Side-chain changes in a nanobody designed against Sm D2

The target is small nuclear ribonucleoprotein Sm D2 from Liliopsida.

Target sequence: MAEENQAGKKEEEEFSTGPLSVLMMSVKNNTQVLINCRNNKKLLGRVRAFDRHCNMVLENVREMWTEVPKTGKGKKKALPVNKDRFISKMFLRGDSVIIVLRNPK

Starting nanobody, numbered sequentially along the chain: QWQLVESGGGLVQAGGSLRLSCTASGFLESDALVGWYRQTAGNEREWVAFILGEGLTVYADSVKGRFTISRDNAKNTVYLQMNSLKPEDTAVYYCAASPAYNPGNWHWGQGTPVTVSS

Folding the sequences together gives this model.
């Protein structure tokens, strides 16, 4: 009972002051963060919810990436094209997250 | 409603520099997302750089290290400093912005053409 209260307080303190505070600030202040993902995509959006493993529900996301068009010949180097799209809501697995950047204000 | 006006485009030799400006007629909120896109004939617009607020920036890999996006709150203006320009940077450059409360709703400028000669 007392140890469960200490664990709860420690988790709350960690979310308030620890590395997950970047996500907590987005939830509390309804502000955007930039997330670099392992699949070479960048996500600019709001964190609706998260857990200690950085699994997230994101809203109003601008997804950004770069593609190299396939030409069918395979020998020549096509120029990359920078693409983006809007996603109203998505789930993001924490193991896909490399870096989370906050708006410095 | 915001009206966005781009300026600073023109003709420049390869290796040269240009500074594009995007001035908003309305208040450009610190949490508004502002971006630069570019478009060549027959192709989709492609993103080049974004700035959120006063310091969170994102660059396309093709321009990273050469282009810098920045903001001057006193002038209600966002800049794109383009250095070491290459012929493949030739395009019409567009400023776009959206409010933080409705980020799917882009407002676009009319575009400013940039030509980089070899």
């Amino acid at each position: 009972m007392a140890e469960e209260n200490q664990a709860g307080k420690k988790e709350e303190e960690e979310f308030s002051t620890g590395p997950l505070s970047v996500l907590m600030m987005s939830v509390k202040n309804n502000t955007q963060v930039l997330i670099n993902c392992r699949n070479n995509k960048k996500l600019l959006g709001r964190v609706r919810a998260f857990d200690r493993h950085c699994n997230m529900v994101l809203e109003n996301v601008r997804e950004m990436w770069t593609e190299v068009p396939k030409t069918g010949k395979g020998k020549k180097k096509a120029l990359p094209v920078n693409k983006d799209r809007f996603i109203s809501k998505m789930f993001l697995r924490g193991d896909s997250v490399i870096i989370v950047l906050r708006n410095p204000k | 409603q915001w009206q966005l006006v781009e300026s600073g485009g023109g003709l420049v030799q390869a290796g040269g520099s240009l500074r594009l400006s995007c001035t908003a007629s309305g208040f450009l909120e610190s949490d508004a997302l502002v971006g630069w896109y570019r478009q060549t004939a027959g192709n989709e617009r492609e993103w080049v750089a974004f700035i959120l607020g006063e310091g969170l920036t994102v660059y396309a890999d093709s321009v990273k290290g050469r282009f810098t996006i920045s903001r001057d709150n006193a002038k209600n203006t966002v800049y794109l400093q383009m250095n070491s320009l290459k012929p493949e940077d030739t395009a019409v450059y567009y400023c776009a912005a959206s409010p933080a409360y409705n980020p799917g709703n882009w407002h676009w400028g009319q575009g400013t053409p940039v030509t980089v000669s070899s």

Every structure and every shift in binding described here is predicted, and none is measured.

The first design makes the change V58->L in the binder's CDR2 and ranks far worse than the start. Valine at this position rests against L34 and K42 of the target, whereas the leucine variant cannot be placed on the target with confidence. Leucine is also hydrophobic, but it is longer and branches farther from the backbone, so it may not fit the space that valine fills. The start remains the running best.

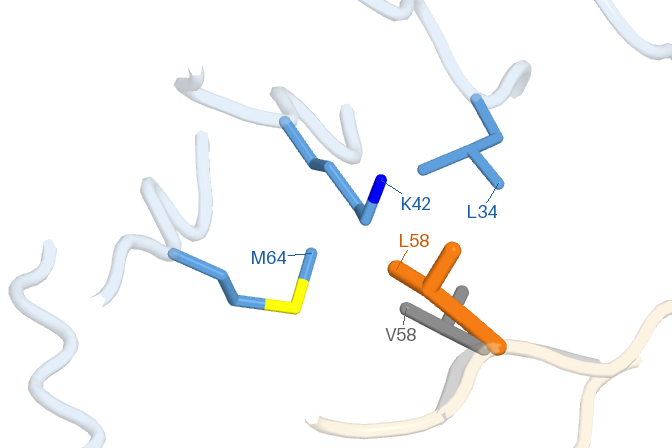
V58->L laid onto the earlier pose near target L34, K42 and M64, with the old side chain in gray, the new one in orange and target residues in blue. Each close-up shows one of several predicted models, with close polar atoms joined by dashes; the discussion ignores those that don't recur across predictions.

G55->M, also in CDR2, is predicted to be very harmful. The glycine only grazes target P104, and with methionine no reliable complex emerges. So slight a contact does not explain so large a loss. Glycine stays.

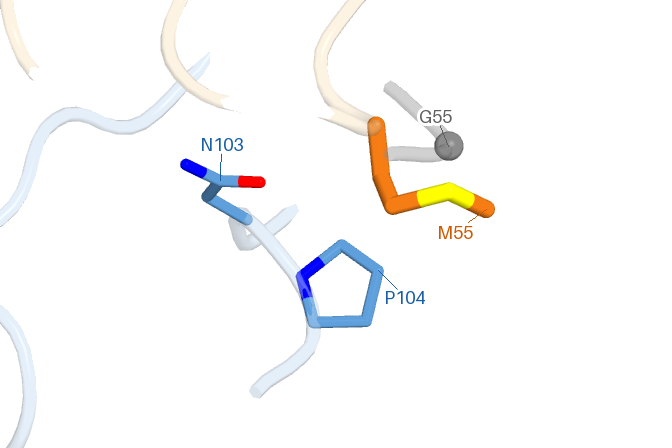
G55->M beside target N103 and P104.

With V58->W, the nanobody is much less likely to bind, by the model. The packing of valine on target L34 and K42 again gives way to an uncertain placement. Two larger hydrophobic residues have now failed here, which suggests that room is limited and that added nonpolar surface cannot make up for a poor fit.

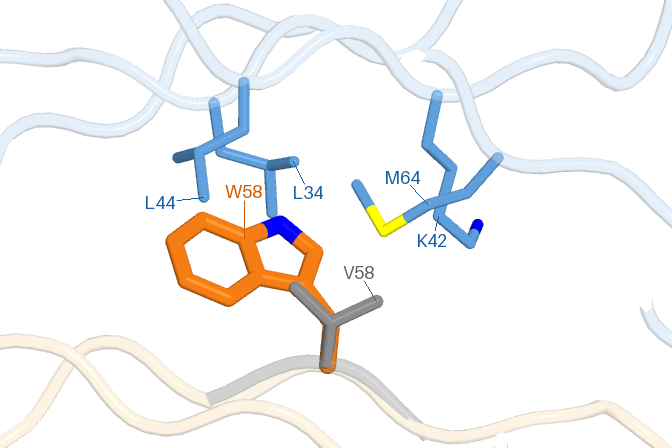
V58->W laid onto the earlier pose, with target L34, K42, L44 and M64.

The design S30->H/G55->N/L56->S alters CDR1 and CDR2 together and ranks far below the running best. Beforehand, binder S30 and G55 just reach target K105 and P104, respectively, while L56 lies against target L34 and N103. The variant has no dependable pose. Trading leucine for a small polar serine plausibly removes useful hydrophobic packing, but the three changes cannot be judged separately.

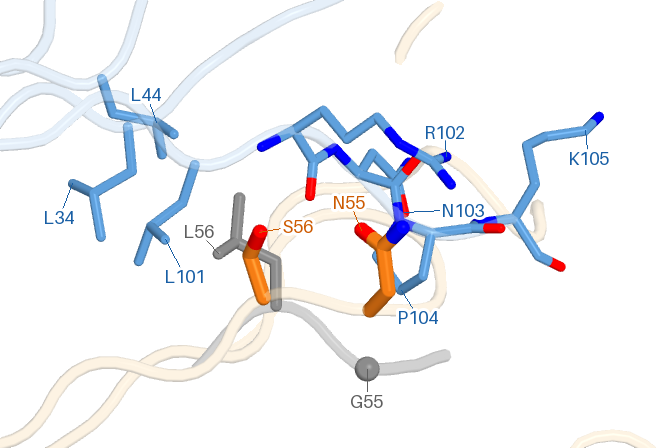
L56->S and G55->N laid onto the earlier pose, with target L34, L44 and the stretch from L101 to K105.

In CDR3, S98->A/A100->P/P103->L is predicted to be strongly harmful. Of the original residues, S98 makes no lasting contact, A100 brushes target R46, and P103 sits against target N60 and F86. The model finds no convincing arrangement for the variant. Proline restricts the backbone, so adding one and removing another could reshape the loop, although the loss of the serine hydroxyl could matter too. The start is still the running best.

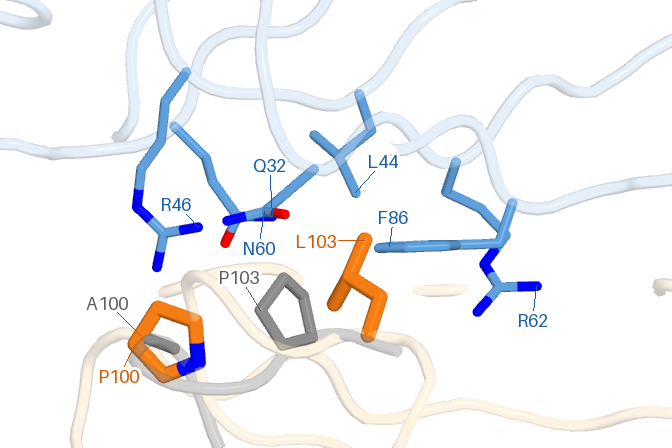
P103->L and A100->P laid onto the earlier pose, near target R46, N60, R62 and F86.

The combination G55->R/A100->P/Y101->F ranks better than the start. Where glycine hardly met target P104, the long side chain of R55 now lies against it. P100 loses the faint contact of alanine with target R46, and position 101 has no steady partner as either tyrosine or phenylalanine. The arginine packing is the visible gain, though this design does not isolate it. It does show that position 55 can hold a large residue, so size alone is unlikely to account for the methionine result. All three changes enter the running best.

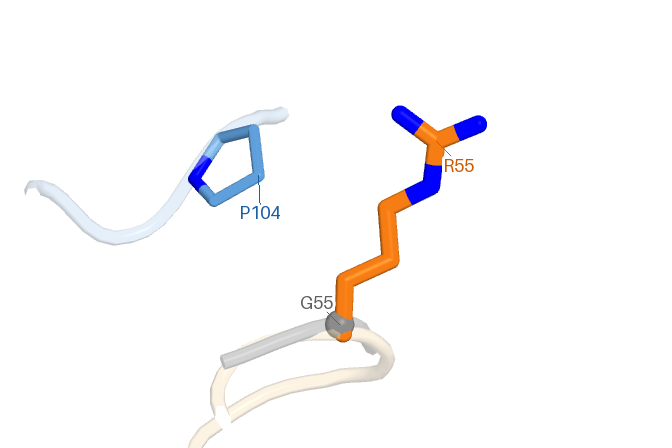
G55->R next to target P104.

Made on this new background, S30->Y/L56->Y/G104->M is far less likely to bind, by the model. In the running best, binder L56 nestles among target L34, L101 and N103, G104 lightly touches target F86, and S30 has no stable contact. With all three enlarged, the pose becomes unreliable. Crowding by a rigid tyrosine ring at position 56 is one possible cause, but either companion change could contribute, and none is kept.

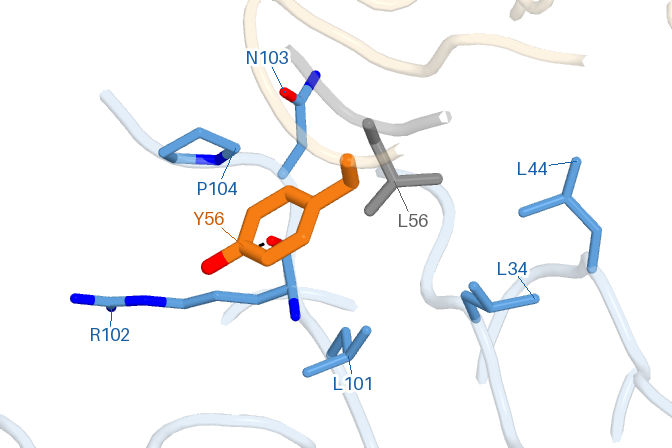
L56->Y among target L34, L44, L101 and N103.

The single CDR3 change W106->R is predicted to be helpful. Tryptophan leans on target R62, and arginine keeps that contact while adding a salt bridge to target D84. This puts two positive groups close together, but the attraction to the aspartate appears to outweigh their repulsion. Elsewhere, binder L52 gains packing against target L44, and the backbone of binder P103 gains a hydrogen bond to R62. The design becomes the running best.

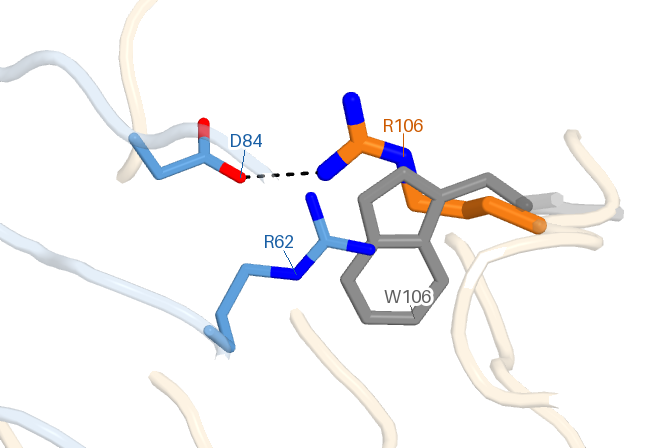
W106->R with target R62 and D84.

Restoring alanine through P100->A leaves the ranking about where it was. Both residues form a hydrogen bond to target R46 through the backbone, an interaction that does not require the proline ring. The running best keeps P100.

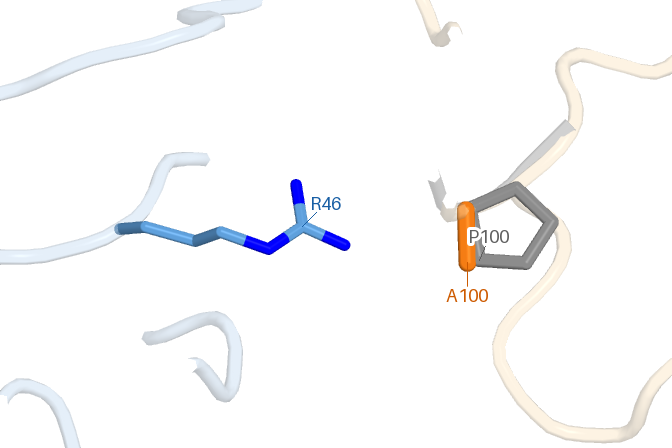
P100->A beside target R46.

The design P103->Q/G104->V/R106->Y ranks worse than the running best. Q103 still meets target F86 but loses the proline's packing on N60 and its backbone hydrogen bond to R62. V104 makes fuller contact with F86 than glycine did. Y106 lies against target R62 but, being uncharged, cannot retain the salt bridge to D84. The added packing seems too little to repay the losses at 103 and 106, whose separate costs are unknown, and the changes are dropped.

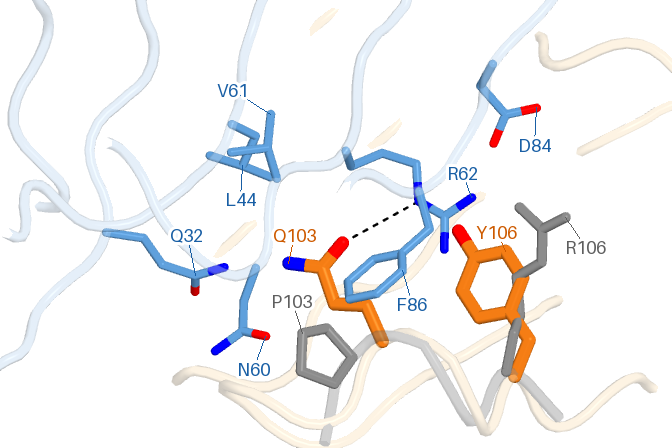
P103->Q and R106->Y near target N60, R62, D84 and F86.

P103->F on its own makes the nanobody more likely to bind, by the model. Phenylalanine keeps the contacts with target N60 and F86 and extends to Q32 and L44, while its backbone hydrogen bonds to N60 as well as R62. Nearby, the backbone of binder P100 exchanges target R46 for N60 as its partner, and binder L52 gives up its contact with L44. The broad aromatic ring probably covers a partly hydrophobic patch that proline is too small to span. F103 is carried forward in the new running best.

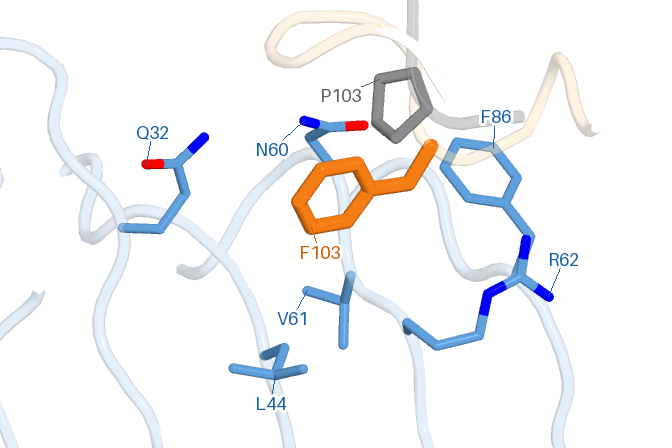
P103->F among target Q32, L44, N60, R62 and F86.

Taken together, L52->I/G53->T/F103->L is predicted to be harmless, without bringing a gain. I52 contacts target L44 in place of Q32 and N103, and T53, like glycine, only skims N103. Binder L103 loses target Q32 but keeps L44, N60, F86 and both backbone hydrogen bonds. In addition, binder E44 forms a salt bridge with target K83, and binder F50 and R55 settle against target D84 and P104. Leucine thus seems able to do much of the work of phenylalanine, although the other gains may mask a cost. Since L103 and P100 coexist here, the earlier failure of S98->A/A100->P/P103->L may reflect the change at 98 or the different background. The running best is unchanged.

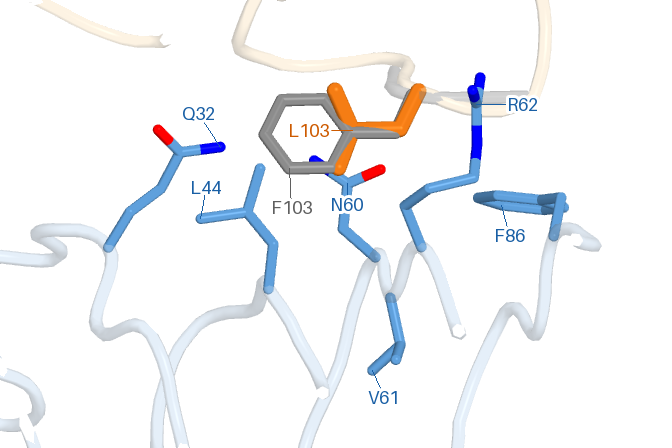
F103->L among target Q32, L44, N60, R62 and F86.

A more polar set, L52->T/L56->Q/F103->Q, is predicted to be harmful. T52 touches target L44 instead of Q32 and N103. Q56 forms a hydrogen bond to the backbone of target L101 and stays against N103, but loses the leucine's packing on L34, L44 and L101. Binder Q103 retains only the contact with target F86 and the backbone bond to R62, and the backbone of binder P100 switches from target N60 back to R46. The likely lesson of the set as a whole is that a new hydrogen bond does not replace hydrophobic cover over these target leucines.

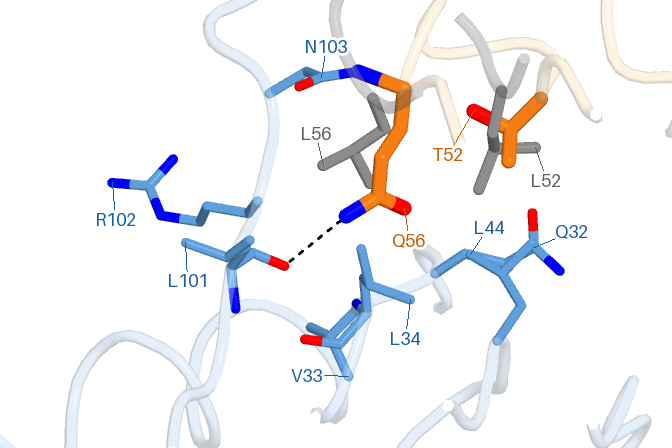
L56->Q and L52->T with target Q32, L34, L44, L101 and N103.

R106->K ranks level with the running best. Lysine preserves the salt bridge to target D84 and likewise lies near the positive charge of R62, while binder F101 picks up a contact with target R46. A positive charge within reach of D84 therefore appears to matter more than the particular shape of arginine. R106 is retained.

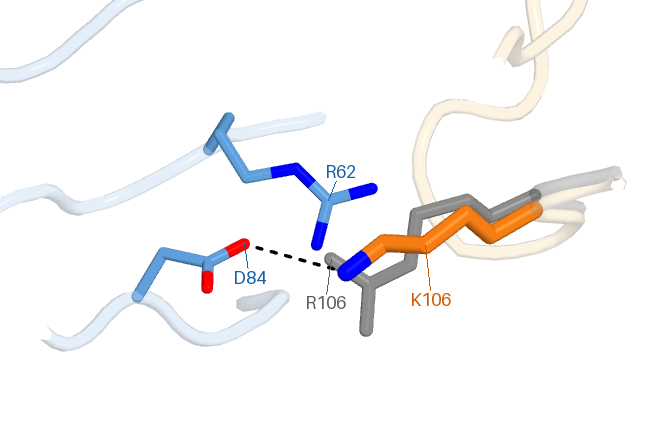
R106->K with target R62 and D84.

P100->A, now made in the presence of F103, is predicted to be neutral. The backbone hydrogen bond, here to target N60, survives the exchange just as the bond to R46 did before. Proline stays in the running best, though it seems to offer little that alanine does not.

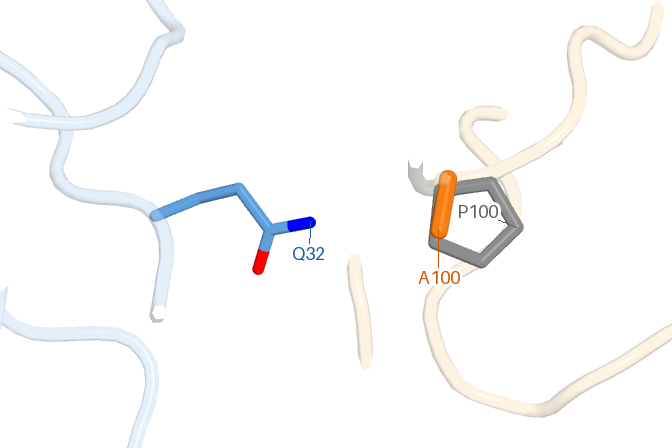
P100->A beside target Q32.

After F101->S, the nanobody is about as likely to bind as before, by the model. Phenylalanine makes only glancing contact with target N30 and N60, and serine keeps a similar touch on N60. The backbone of binder D31 also gains a hydrogen bond to target Q32. That a whole aromatic ring can go with so little effect suggests that position 101 is peripheral. The change is not carried forward.

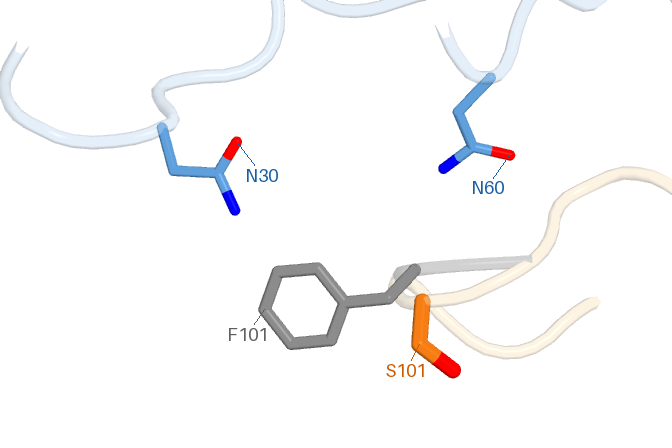
F101->S near target N30 and N60.

The design P100->L ranks neither better nor worse. Leucine keeps the backbone bond to target N60 and adds side-chain packing on Q32. Binder E44 gains a salt bridge to target K83, and binder L52 and R55 gain contacts with target L44 and P104, while binder W47 loses its packing on target D84. The added contacts bring no net predicted benefit, and the running best stands.

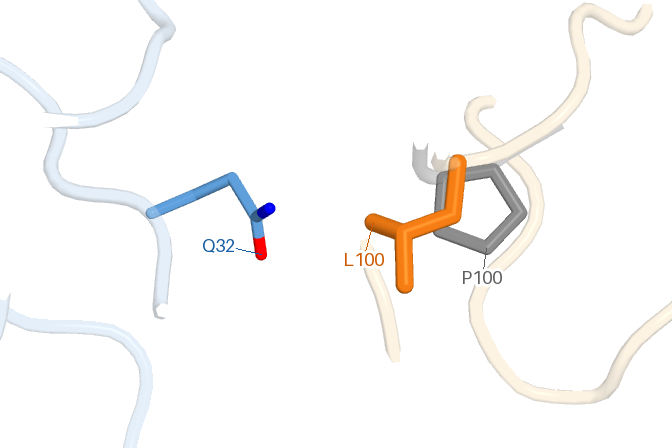
P100->L beside target Q32.

In CDR1, L33->Q ranks worse than the running best. Leucine rests against target R62. Glutamine keeps this contact, adds a hydrogen bond to it and also reaches target L44. Binder L52 gains packing on L44, and binder S98 and the P100 backbone gain hydrogen bonds to target R62 and R46, respectively, while binder W47 loses its contact with target D84. These contacts, mostly gains, do not explain the decline. One possibility is that removing water from a polar amide costs more than its new bond returns. Leucine is kept.

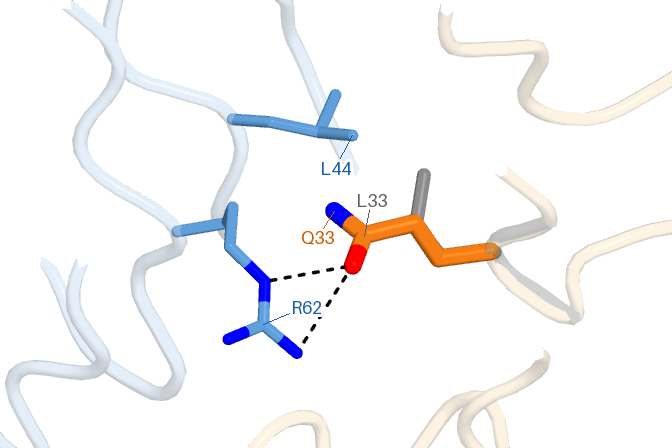
L33->Q with target L44 and R62.

P100->G is predicted to be harmless but no improvement. The glycine backbone bonds to target R46 as well as N60, and binder D31 gains a backbone hydrogen bond to target Q32 and a salt bridge to R46. Proline, alanine, leucine and glycine all rank alike here, as would be expected of a position that works mainly through its backbone. The running best keeps proline.

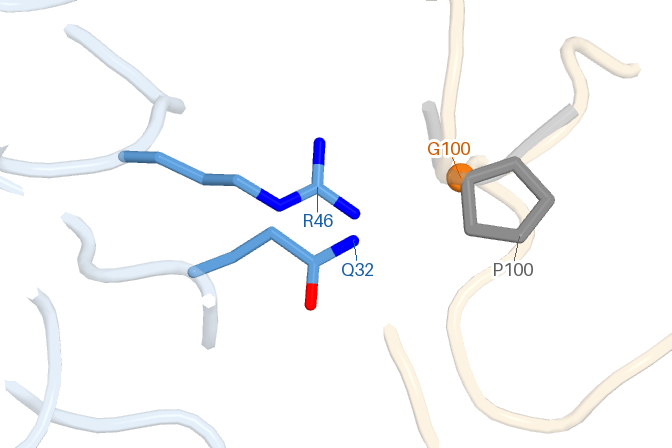
P100->G near target Q32 and R46.

The best design overall carries G55->R/A100->P/Y101->F/P103->F/W106->R. It ranks far better than the start, and its interface is predicted with confidence.

Its sequence is: QWQLVESGGGLVQAGGSLRLSCTASGFLESDALVGWYRQTAGNEREWVAFILGERLTVYADSVKGRFTISRDNAKNTVYLQMNSLKPEDTAVYYCAASPPFNFGNRHWGQGTPVTVSS

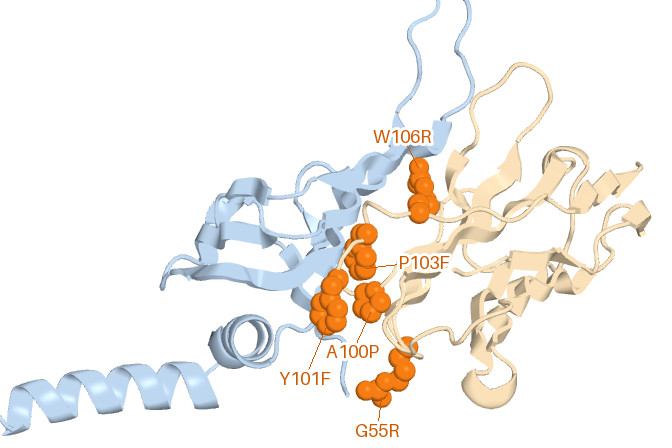
The whole final complex, with the target in pale blue, the binder in pale orange and the side chains that differ from the start as orange spheres.

The predictions favor a binder that covers the nonpolar side chains on the strands of Sm D2 with hydrophobic residues of suitable size. In CDR2, this means a compact valine at 58 against target L34, K42 and M64, and a leucine at 56 against target L34, L44 and L101, with binder F50 and L52 packing alongside. In CDR1, leucine is preferred to glutamine at 33, next to target R62. The framework residues Y37, E46 and W47 supply hydrogen bonds and packing along target N82 to D84 in both the starting and the best design, although no change tests their importance.

In CDR3, the predictions favor a large hydrophobic residue at 103 that reaches both target L44 and F86, with phenylalanine the best supported, and a positive residue at 106, either arginine or lysine, to pair with target D84. Positions 100 and 101 tolerate quite different side chains. That tolerance points indirectly to R55, near target P104, as the useful member of its trio, though it is never tested alone and methionine there ranks far worse. The things to avoid are larger residues at 58, glutamine at 33, and combinations that put polar residues at 56 or 103. Extra contacts alone are a poor guide, since several designs gain them with no improvement in predicted binding.